Scientist: How does a small helical protein grip a surface where greasy leucines sit among arginines and asparagines, covering the former without stranding the latter? That is the problem posed by large ribosomal subunit protein mL53.

The target sequence: MGQLGVALRTLRSNVNLFRAIAKCQVAFDPYDYRSVSAREFLRRVNSPRVRRANPRLVVEATVRDGGGSGGAELVISFLDGRTLTLQPLDVDVKTIEREIALNIPVLTIYKLFEEETSGSAGFKG

The starting binder, 92 residues long: DDEIEELVDATNKTIDLAIALVEKGAKDKKERKEFRKEFKEARDKHKDFLKKLDEKEDDDEDEEDKKDRKELKRFIRKFIKGADVALKKLSR

The predicted pose of the binder on its target:
């Protein structure tokens, strides 16, 4: 495993990947044990490291009144307007981050490509 | 590991440049030239790491290492492709 696995985890756990994200909407039942990773994710995106990396990141949290069975939901909005919806029940936070990381390079670059195909004269170089 | 740190720095730089293009654009030849220089530098670092992955490939790798290598190369190639798209857009 060693070196290859370490590199992959380091890239996917890179807090600067959040710089391609516009908004994180986190909804969770605080009494539902399955929502622990959603709360961990919320704490990470509000951390000083992430807030310094992306000061414009909008984080919205909603507490669900589910009495311990309300679960959790994450909606991640990328800079190009696409969204990723996750329902992390019994899923660790590393899995959440990996799903987000898989989308970031494509979405950032797709925005640049989309502007070119739409014929934007202001950006055409 | 210094190689991993350099790769992360290149990834961060690519993200910075893409965001700057989305927010500010490149209005004149000087700005376009600077963006091309920066995107090329970050892309070349990604290419260097990809080359090292190929050089270190071991025929006796277990299935987990093969999967990790494949996923890591996929990640790196997405950033290379993105930089190449930006470079073509900035090459006028």
């Amino acid at each position: 495993m060693g070196q290859l696995g370490v590199a992959l985890r380091t890239l996917r756990s890179n807090v600067n990947l959040f710089r391609a994200i516009a908004k994180c909407q986190v909804a969770f039942d605080p009494y539902d044990y399955r929502s622990v990773s959603a709360r961990e994710f919320l704490r990470r995106v509000n951390s000083p490291r992430v807030r310094r990396a992306n000061p414009r990141l909008v984080v919205e949290a909603t507490v669900r009144d589910g009495g311990g069975s309300g679960g959790a939901e994450l909606v991640i909005s990328f800079l190009d307007g696409r969204t990723l919806t996750l329902q992390p029940l019994d899923v660790d936070v590393k899995t959440i981050e990996r799903e987000i990381a898989l989308n970031i390079p494509v979405l950032t670059i797709y925005k640049l490509f989309e502007e070119e195909t739409s014929g934007s004269a202001g950006f055409k170089g | 590991d210094d190689e991993i740190e350099e790769l992360v720095d290149a990834t961060n730089k690519t993200i910075d440049l893409a965001i700057a293009l989305v927010e500010k654009g490149a209005k004149d030849k000087k700005e376009r030239k600077e963006f091309r220089k920066e995107f090329k530098e970050a892309r070349d670092k990604h290419k260097d790491f990809l080359k090292k992955l190929d050089e270190k490939e071991d025929d006796d790798e277990d299935e987990e290492d093969k999967k990790d290598r494949k996923e890591l190369k996929r990640f790196i190639r997405k950033f290379i492709k993105g930089a190449d798209v930006a470079l073509k857009k900035l090459s006028r």

Colleague: Every structure and outcome here comes from computation, not measurement. In the starting model, binder helix 1 runs past target Leu11, Asn14, Leu17 and Arg19, while helix 3 meets target Leu4, Leu8 and Pro105.

Scientist: What's R92M likely to do to binding?

Colleague: Likely nothing. Neither arginine nor methionine at the binder's last position keeps hold of the target, so the starting design remains the current lead.

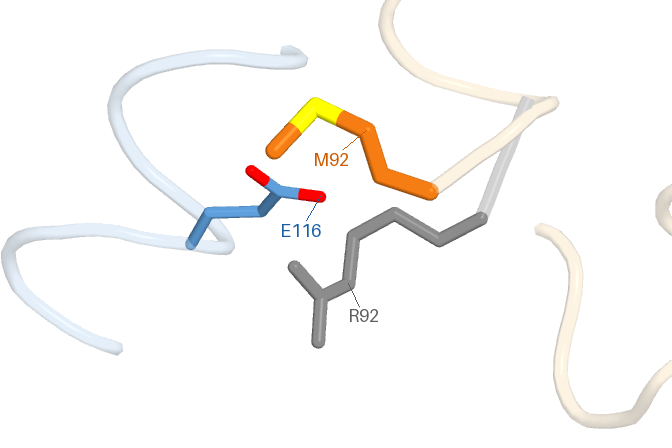
R92M near target Glu116, with the old binder laid onto the new pose and, as in all close-ups, the old side chain gray, the new one orange and target residues blue. In every panel, a dashed line is a polar contact in that particular model; the description keeps to bonds found in a majority of the models.

Scientist: Does the S91R mutant bind the target better?

Colleague: No, predicted binding is unaltered. At this end of helix 3, neither serine nor the longer arginine finds a lasting partner.

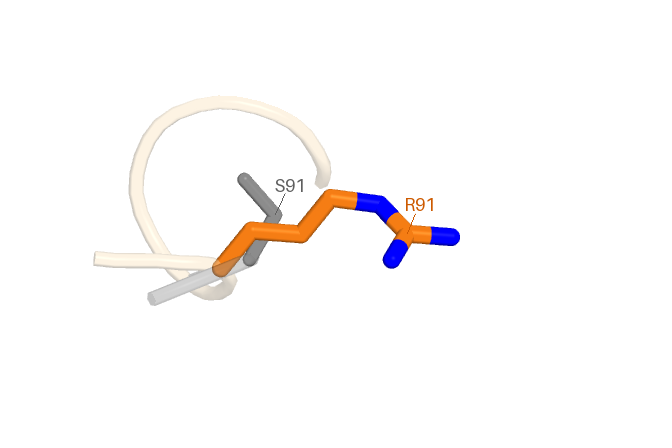
S91R, with the old binder laid onto the new pose and no target residue near enough to draw.

Scientist: Tell me whether L72R raises binding.

Colleague: It doesn't; it lowers predicted binding. Binder Leu72 rests against target Ala7 and Leu8, and with arginine the complex can't be modelled reliably. A charge is probably unwelcome on that nonpolar patch.

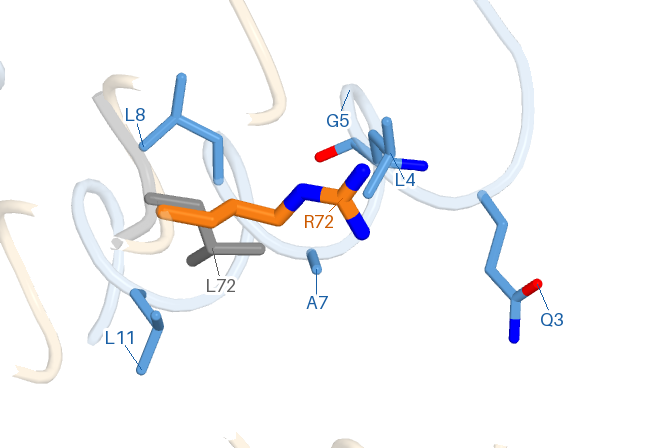
L72R laid onto the earlier design's pose, near target Leu4, Ala7, Leu8 and Leu11.

Scientist: Is binding lower or higher after N12L?

Colleague: Lower, by prediction. Binder Asn12 hydrogen-bonds to target Asn14 and lies against Asn16. The mutant's placement is uncertain, but leucine can't supply that bond, which may explain the loss.

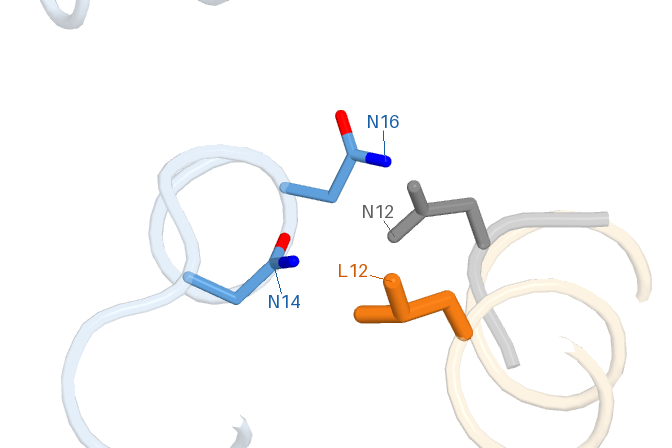
N12L beside target Asn14 and Asn16.

Scientist: What should F75M do?

Colleague: Likely enhance binding. Binder Phe75 touches target Leu11; methionine keeps that contact and reaches target Arg12. The binder shifts too, bringing its Ile4 against target Val6. A flexible chain may settle here more easily than a rigid ring. This mutant becomes the current lead.

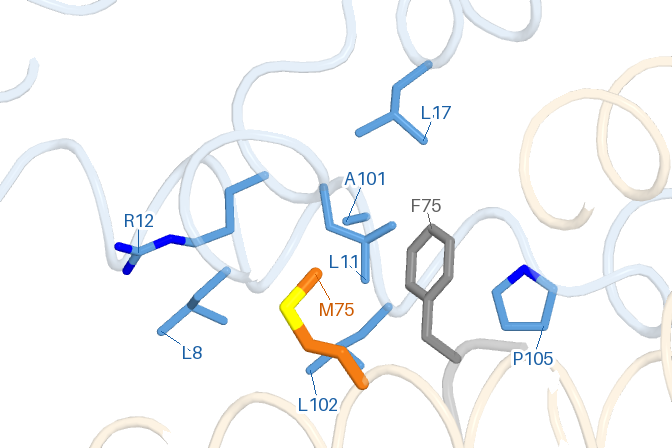
F75M among target Leu8, Leu11, Arg12 and Leu102.

Scientist: Does R32H enhance binding?

Colleague: No, the prediction is about the same. This helix 2 position has no stable contact with the target before or after, and the edit is left behind.

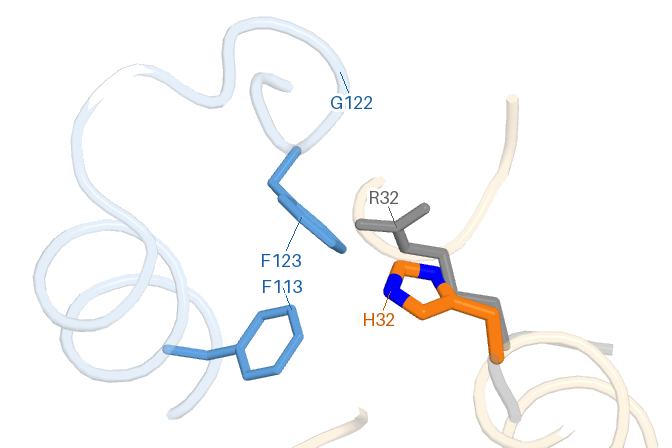
R32H with target Phe113, Gly122 and Phe123.

Scientist: Say whether A86E raises binding.

Colleague: It doesn't; modelled binding falls. Binder Ala86 has no regular partner, whereas glutamate hydrogen-bonds to target Thr108. However, binder Asp1 loses its bond to target Gln3, and binder Ala18 leaves target Ile109. The new bond may not repay those losses or the cost of drawing a charge out of water.

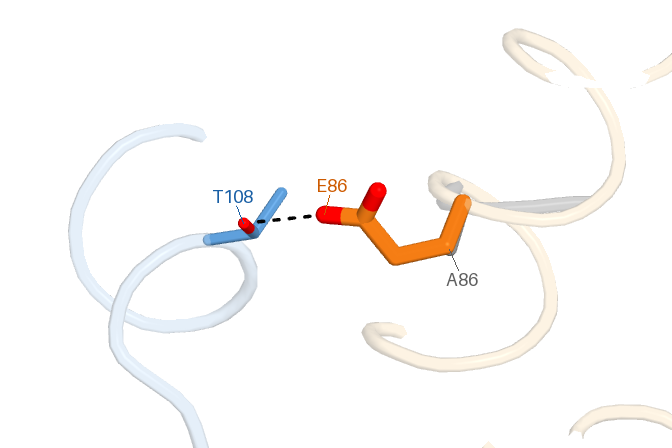
A86E beside target Thr108, with the old binder laid onto the new pose.

Scientist: Lower or higher after K78V/F79Y?

Colleague: Higher, the prediction says, and both edits join the current lead. The contacts don't explain why. Binder Lys78 leans on target Leu102, which valine only grazes. Tyr79, like the phenylalanine, skims target Leu17, and also brushes Ile104. Binder Glu71 even loses its salt bridge to target Arg12. Neither edit can be credited alone.

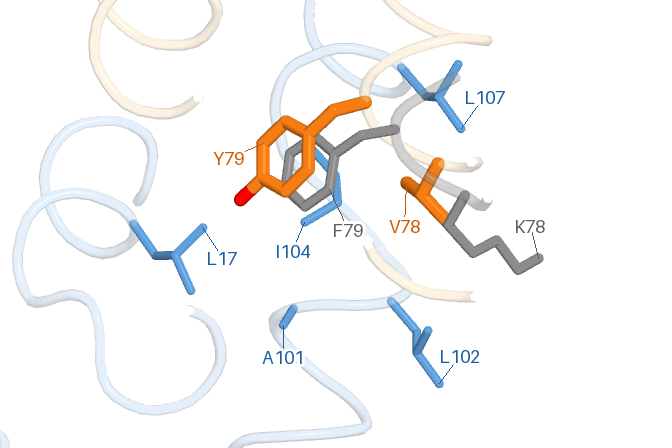
K78V/F79Y near target Leu17, Ala101, Leu102 and Ile104.

Scientist: What's V85L likely to do?

Colleague: Likely nothing. Binder Val85 sits against target Tyr110, while leucine makes only glancing contact with target Ile109. The extra carbon brings no evident benefit, so valine stays.

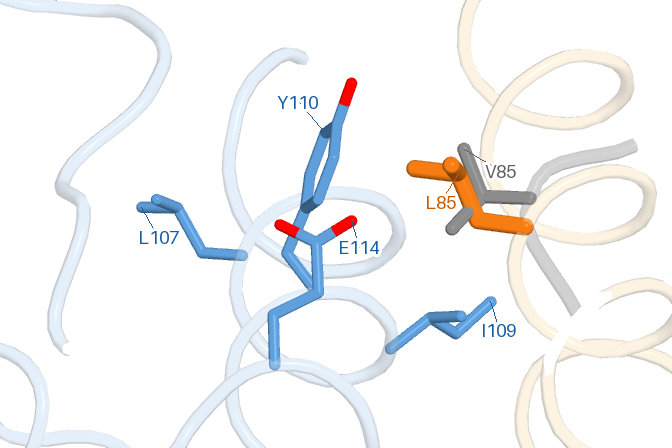
V85L near target Ile109 and Tyr110.

Scientist: Does the R74E mutant bind better?

Colleague: No, computed binding is unaltered. Binder Arg74 lies on target Leu102, close to the like charge of target Arg98. Glutamate removes that repulsion but hardly reaches either residue, and binder Glu71 regains its bridge to target Arg12. The effects may cancel, and the current lead stands.

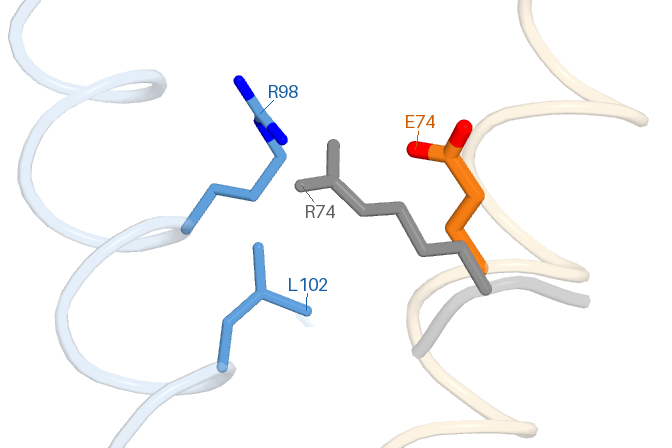
R74E with target Arg98 and Leu102.

Scientist: Tell me whether T11Q/T14Y/G82V raises binding.

Colleague: It does, by a large predicted margin. Binder Thr11 simply rests on target Leu11; the longer glutamine also hydrogen-bonds to that residue's backbone and to target Asn14. Binder Gly82 only skims target Val106, whereas valine nestles against target Pro105 and Ile109. Binder Tyr14 holds no consistent contact, where threonine grazed target Val106.

The binder also shifts, bringing its Leu21 and Phe39 onto target Thr108 and its Val22 onto target Asp80. New hydrogen bonds and a filled gap are plausible causes, though this mutant can't separate them. All three edits enter the current lead.

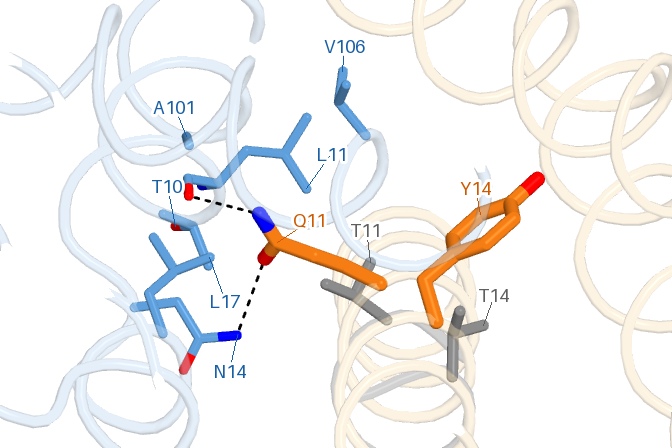
The T11Q/T14Y edits near target Thr10, Leu11, Asn14 and Val106.

Scientist: Is binding lower or higher after L21I/Y79W/V85L?

Colleague: Lower, in the prediction, so the set is dropped. In the current lead, binder Tyr79 hydrogen-bonds to the backbone of target Ala101. Tryptophan loses that bond, lying against target Leu17 and Pro105. Binder Ile21 adds target Lys111 to leucine's contacts with Thr108 and Leu112, and position 85 touches target Ile109 either way. The missing bond is a suspect, but the edits are confounded.

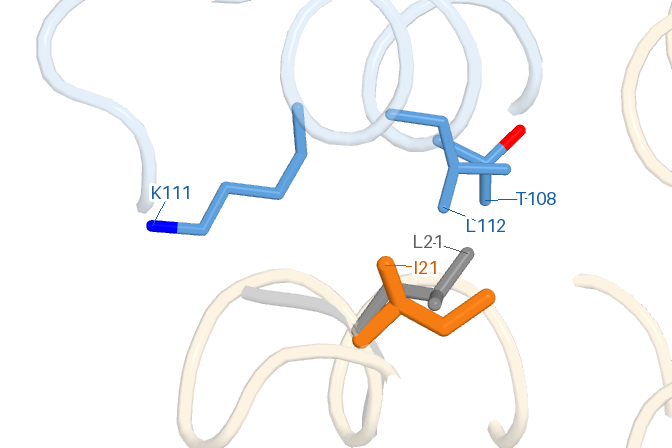
The L21I edit with target Thr108, Lys111 and Leu112.

Scientist: What do you expect from G25Y/A26R/L90I?

Colleague: Likely diminished binding. Binder Gly25 and Ala26, in a loop, both brush target Glu115. Tyr25 settles against target Leu112 and Glu115, Arg26 finds no lasting partner, and Ile90 keeps leucine's contact with target Leu112. These contacts don't account for the decline; perhaps the loop needs glycine's flexibility.

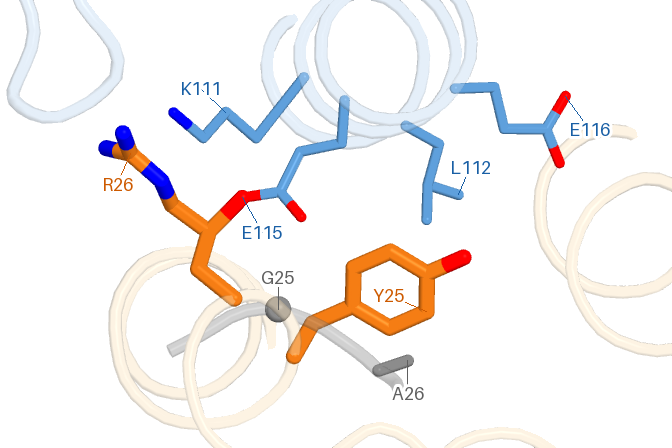
The G25Y/A26R edits near target Lys111, Leu112, Glu115 and Glu116.

Scientist: Does I76V/Y79W enhance binding?

Colleague: No, it reduces predicted binding. Binder Val76 gives up isoleucine's light touch on target Leu11, and binder Met75 leaves target Leu102. Trp79 meets target Leu17, Ile104 and Pro105, but again lacks the bond to Ala101. Both tryptophan mutants fare worse, suggesting that tyrosine's hydroxyl matters, although neither isolates it.

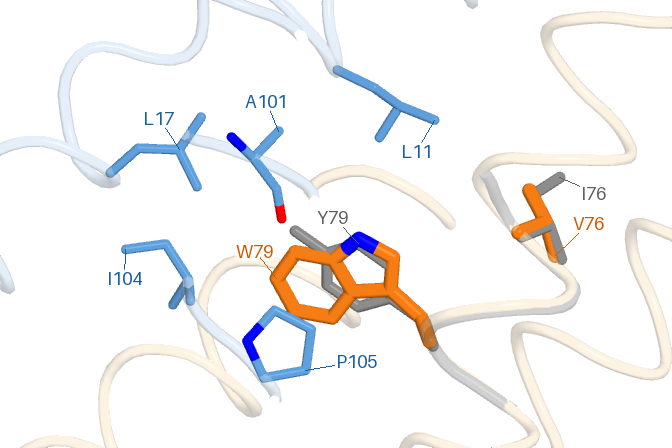
I76V/Y79W among target Leu11, Leu17, Ala101, Ile104 and Pro105.

Scientist: Say whether L21I alone raises binding.

Colleague: It does, according to the model, and this mutant becomes the current lead. Isoleucine keeps target Leu112 and trades Thr108 for Lys111. Binder Val22 gains target Leu107, and binder Lys27 meets target Glu115. Branching nearer the backbone may seat this end of helix 1 better. The earlier combination therefore probably suffered from its other edits.

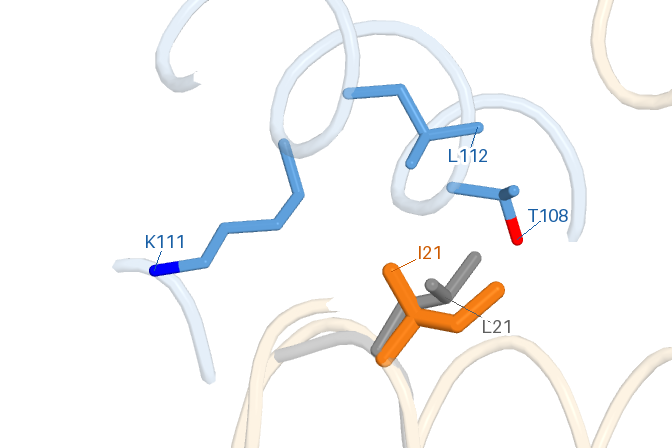
L21I on its own, with target Thr108, Lys111 and Leu112.

Scientist: Lower or higher after V82G?

Colleague: Lower, as computed. Binder Val82 contacts target Pro105, Val106 and Ile109, while glycine scarcely reaches Pro105. Farther off, binder Ile4 leaves target Val6, and binder Gln11 fits less closely against target Asn14. This reversal isolates valine's contribution: it probably fills a nonpolar gap, and may also steady the helix.

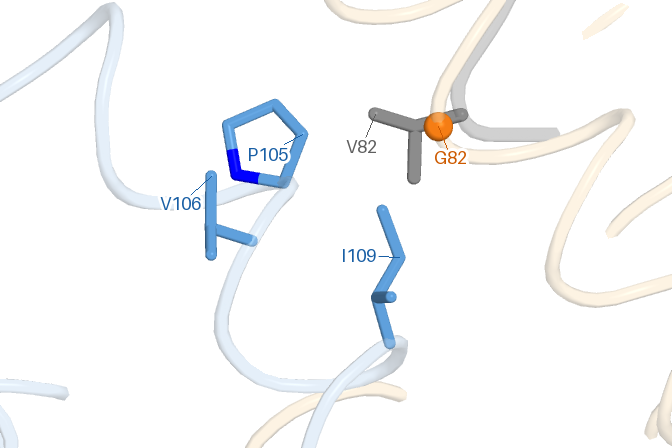
V82G facing target Pro105, Val106 and Ile109.

Scientist: What's A18F/K56G/R74E likely to do?

Colleague: Likely nothing. Binder Ala18 skims target Ile104 and Thr108, whereas phenylalanine reaches target Ala20, Leu79, Asp80 and Leu107. Binder Glu74 turns the repulsion with target Arg98 into a salt bridge, and position 56 stays off the interface. But binder Asn12 loses a hydrogen bond to target Asn16, and binder Ile19 leaves target Ala20. The current lead is unchanged.

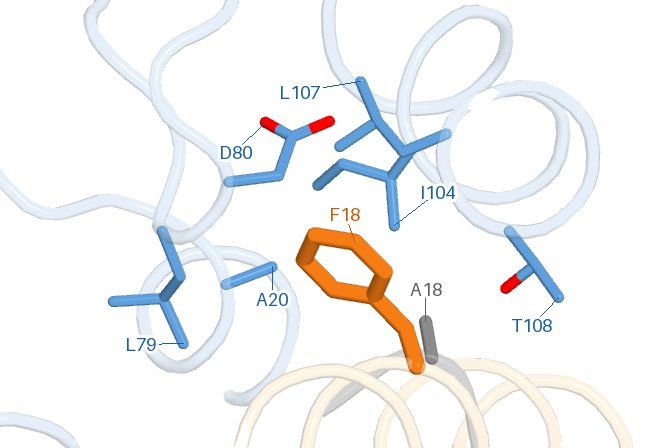
The A18F edit from the combined mutant, among target Ala20, Leu79, Asp80 and Leu107.

Scientist: Does A18F by itself enhance binding?

Colleague: No, predicted binding is unaltered. The ring finds the same partners, and the same losses at binder Asn12 and Ile19 recur, while binder Val22 leaves target Leu107. It seems to gain contact at its neighbours' expense, so alanine stays.

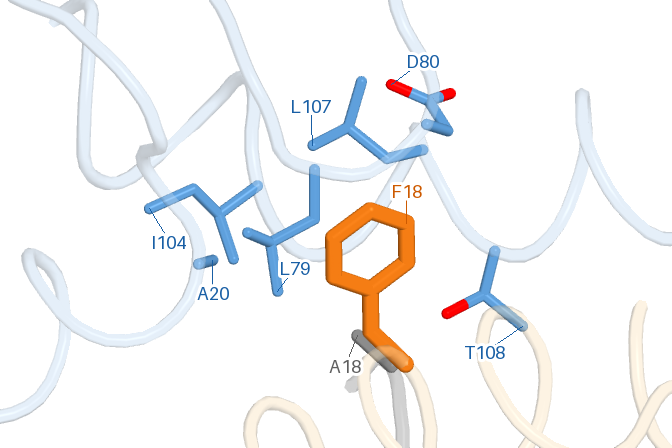
A18F alone, among target Ala20, Leu79, Asp80 and Leu107.

Scientist: Tell me whether I19F raises binding.

Colleague: It doesn't; predicted binding drops sharply. Binder Ile19 fits against target Arg19, Ala20 and Leu79. Phenylalanine loses Ala20, and binder Lys27 parts from target Glu115. Those changes look small for such a fall, but a broad, rigid ring may not fit where isoleucine does.

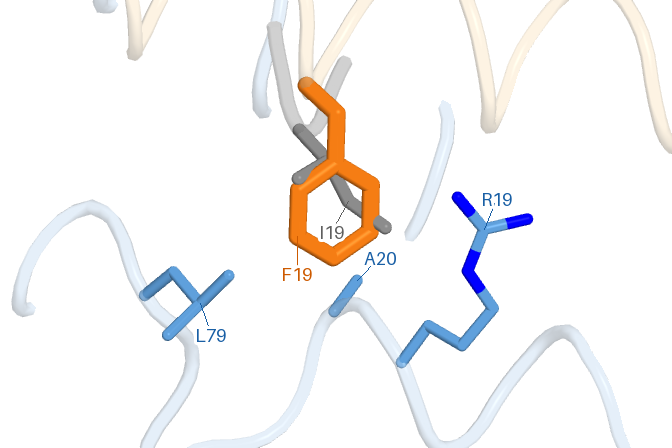
I19F against target Arg19, Ala20 and Leu79.

Scientist: Which design comes out best overall?

Colleague: The one carrying T11Q/T14Y/L21I/F75M/K78V/F79Y/G82V. Its interface is modelled with confidence, and its predicted binding is far better than the starting design's.

Its sequence: DDEIEELVDAQNKYIDLAIAIVEKGAKDKKERKEFRKEFKEARDKHKDFLKKLDEKEDDDEDEEDKKDRKELKRMIRVYIKVADVALKKLSR

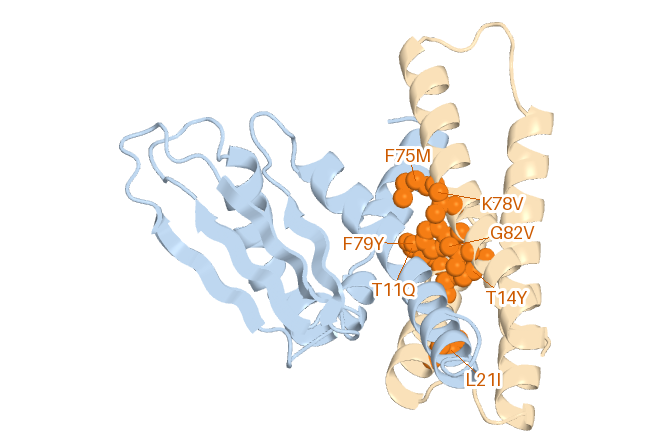
The final complex, with the target pale blue, the binder pale orange and side chains that differ from the start as orange spheres.

Scientist: So what does this target want from a binder?

Colleague: The predictions favor nonpolar side chains of moderate size, closely matched in shape. On binder helix 3, that means Leu72 against target Ala7 and Leu8, Met75 by target Leu102, and Val82 over target Pro105, Val106 and Ile109. On helix 1, it means Ile19 against target Ala20 and Leu79, and Ile21 against target Lys111 and Leu112.

They also favor well-placed hydrogen bonds: binder Asn12 to target Asn14 and Asn16, and probably Gln11 and Tyr79 to the target backbone, though those two arrive only alongside other edits. Binder Asp16 pairs with target Arg19 in both the starting and final models, but its importance is untested.

They disfavor arginine at binder position 72, glutamate at 86, leucine at 12, glycine at 82, probably tryptophan at 79, and especially phenylalanine at 19. The edits at 32, 74, 91 and 92 make little predicted difference. An added contact or salt bridge is no guarantee of a gain here, so check what the neighbouring residues give up for it.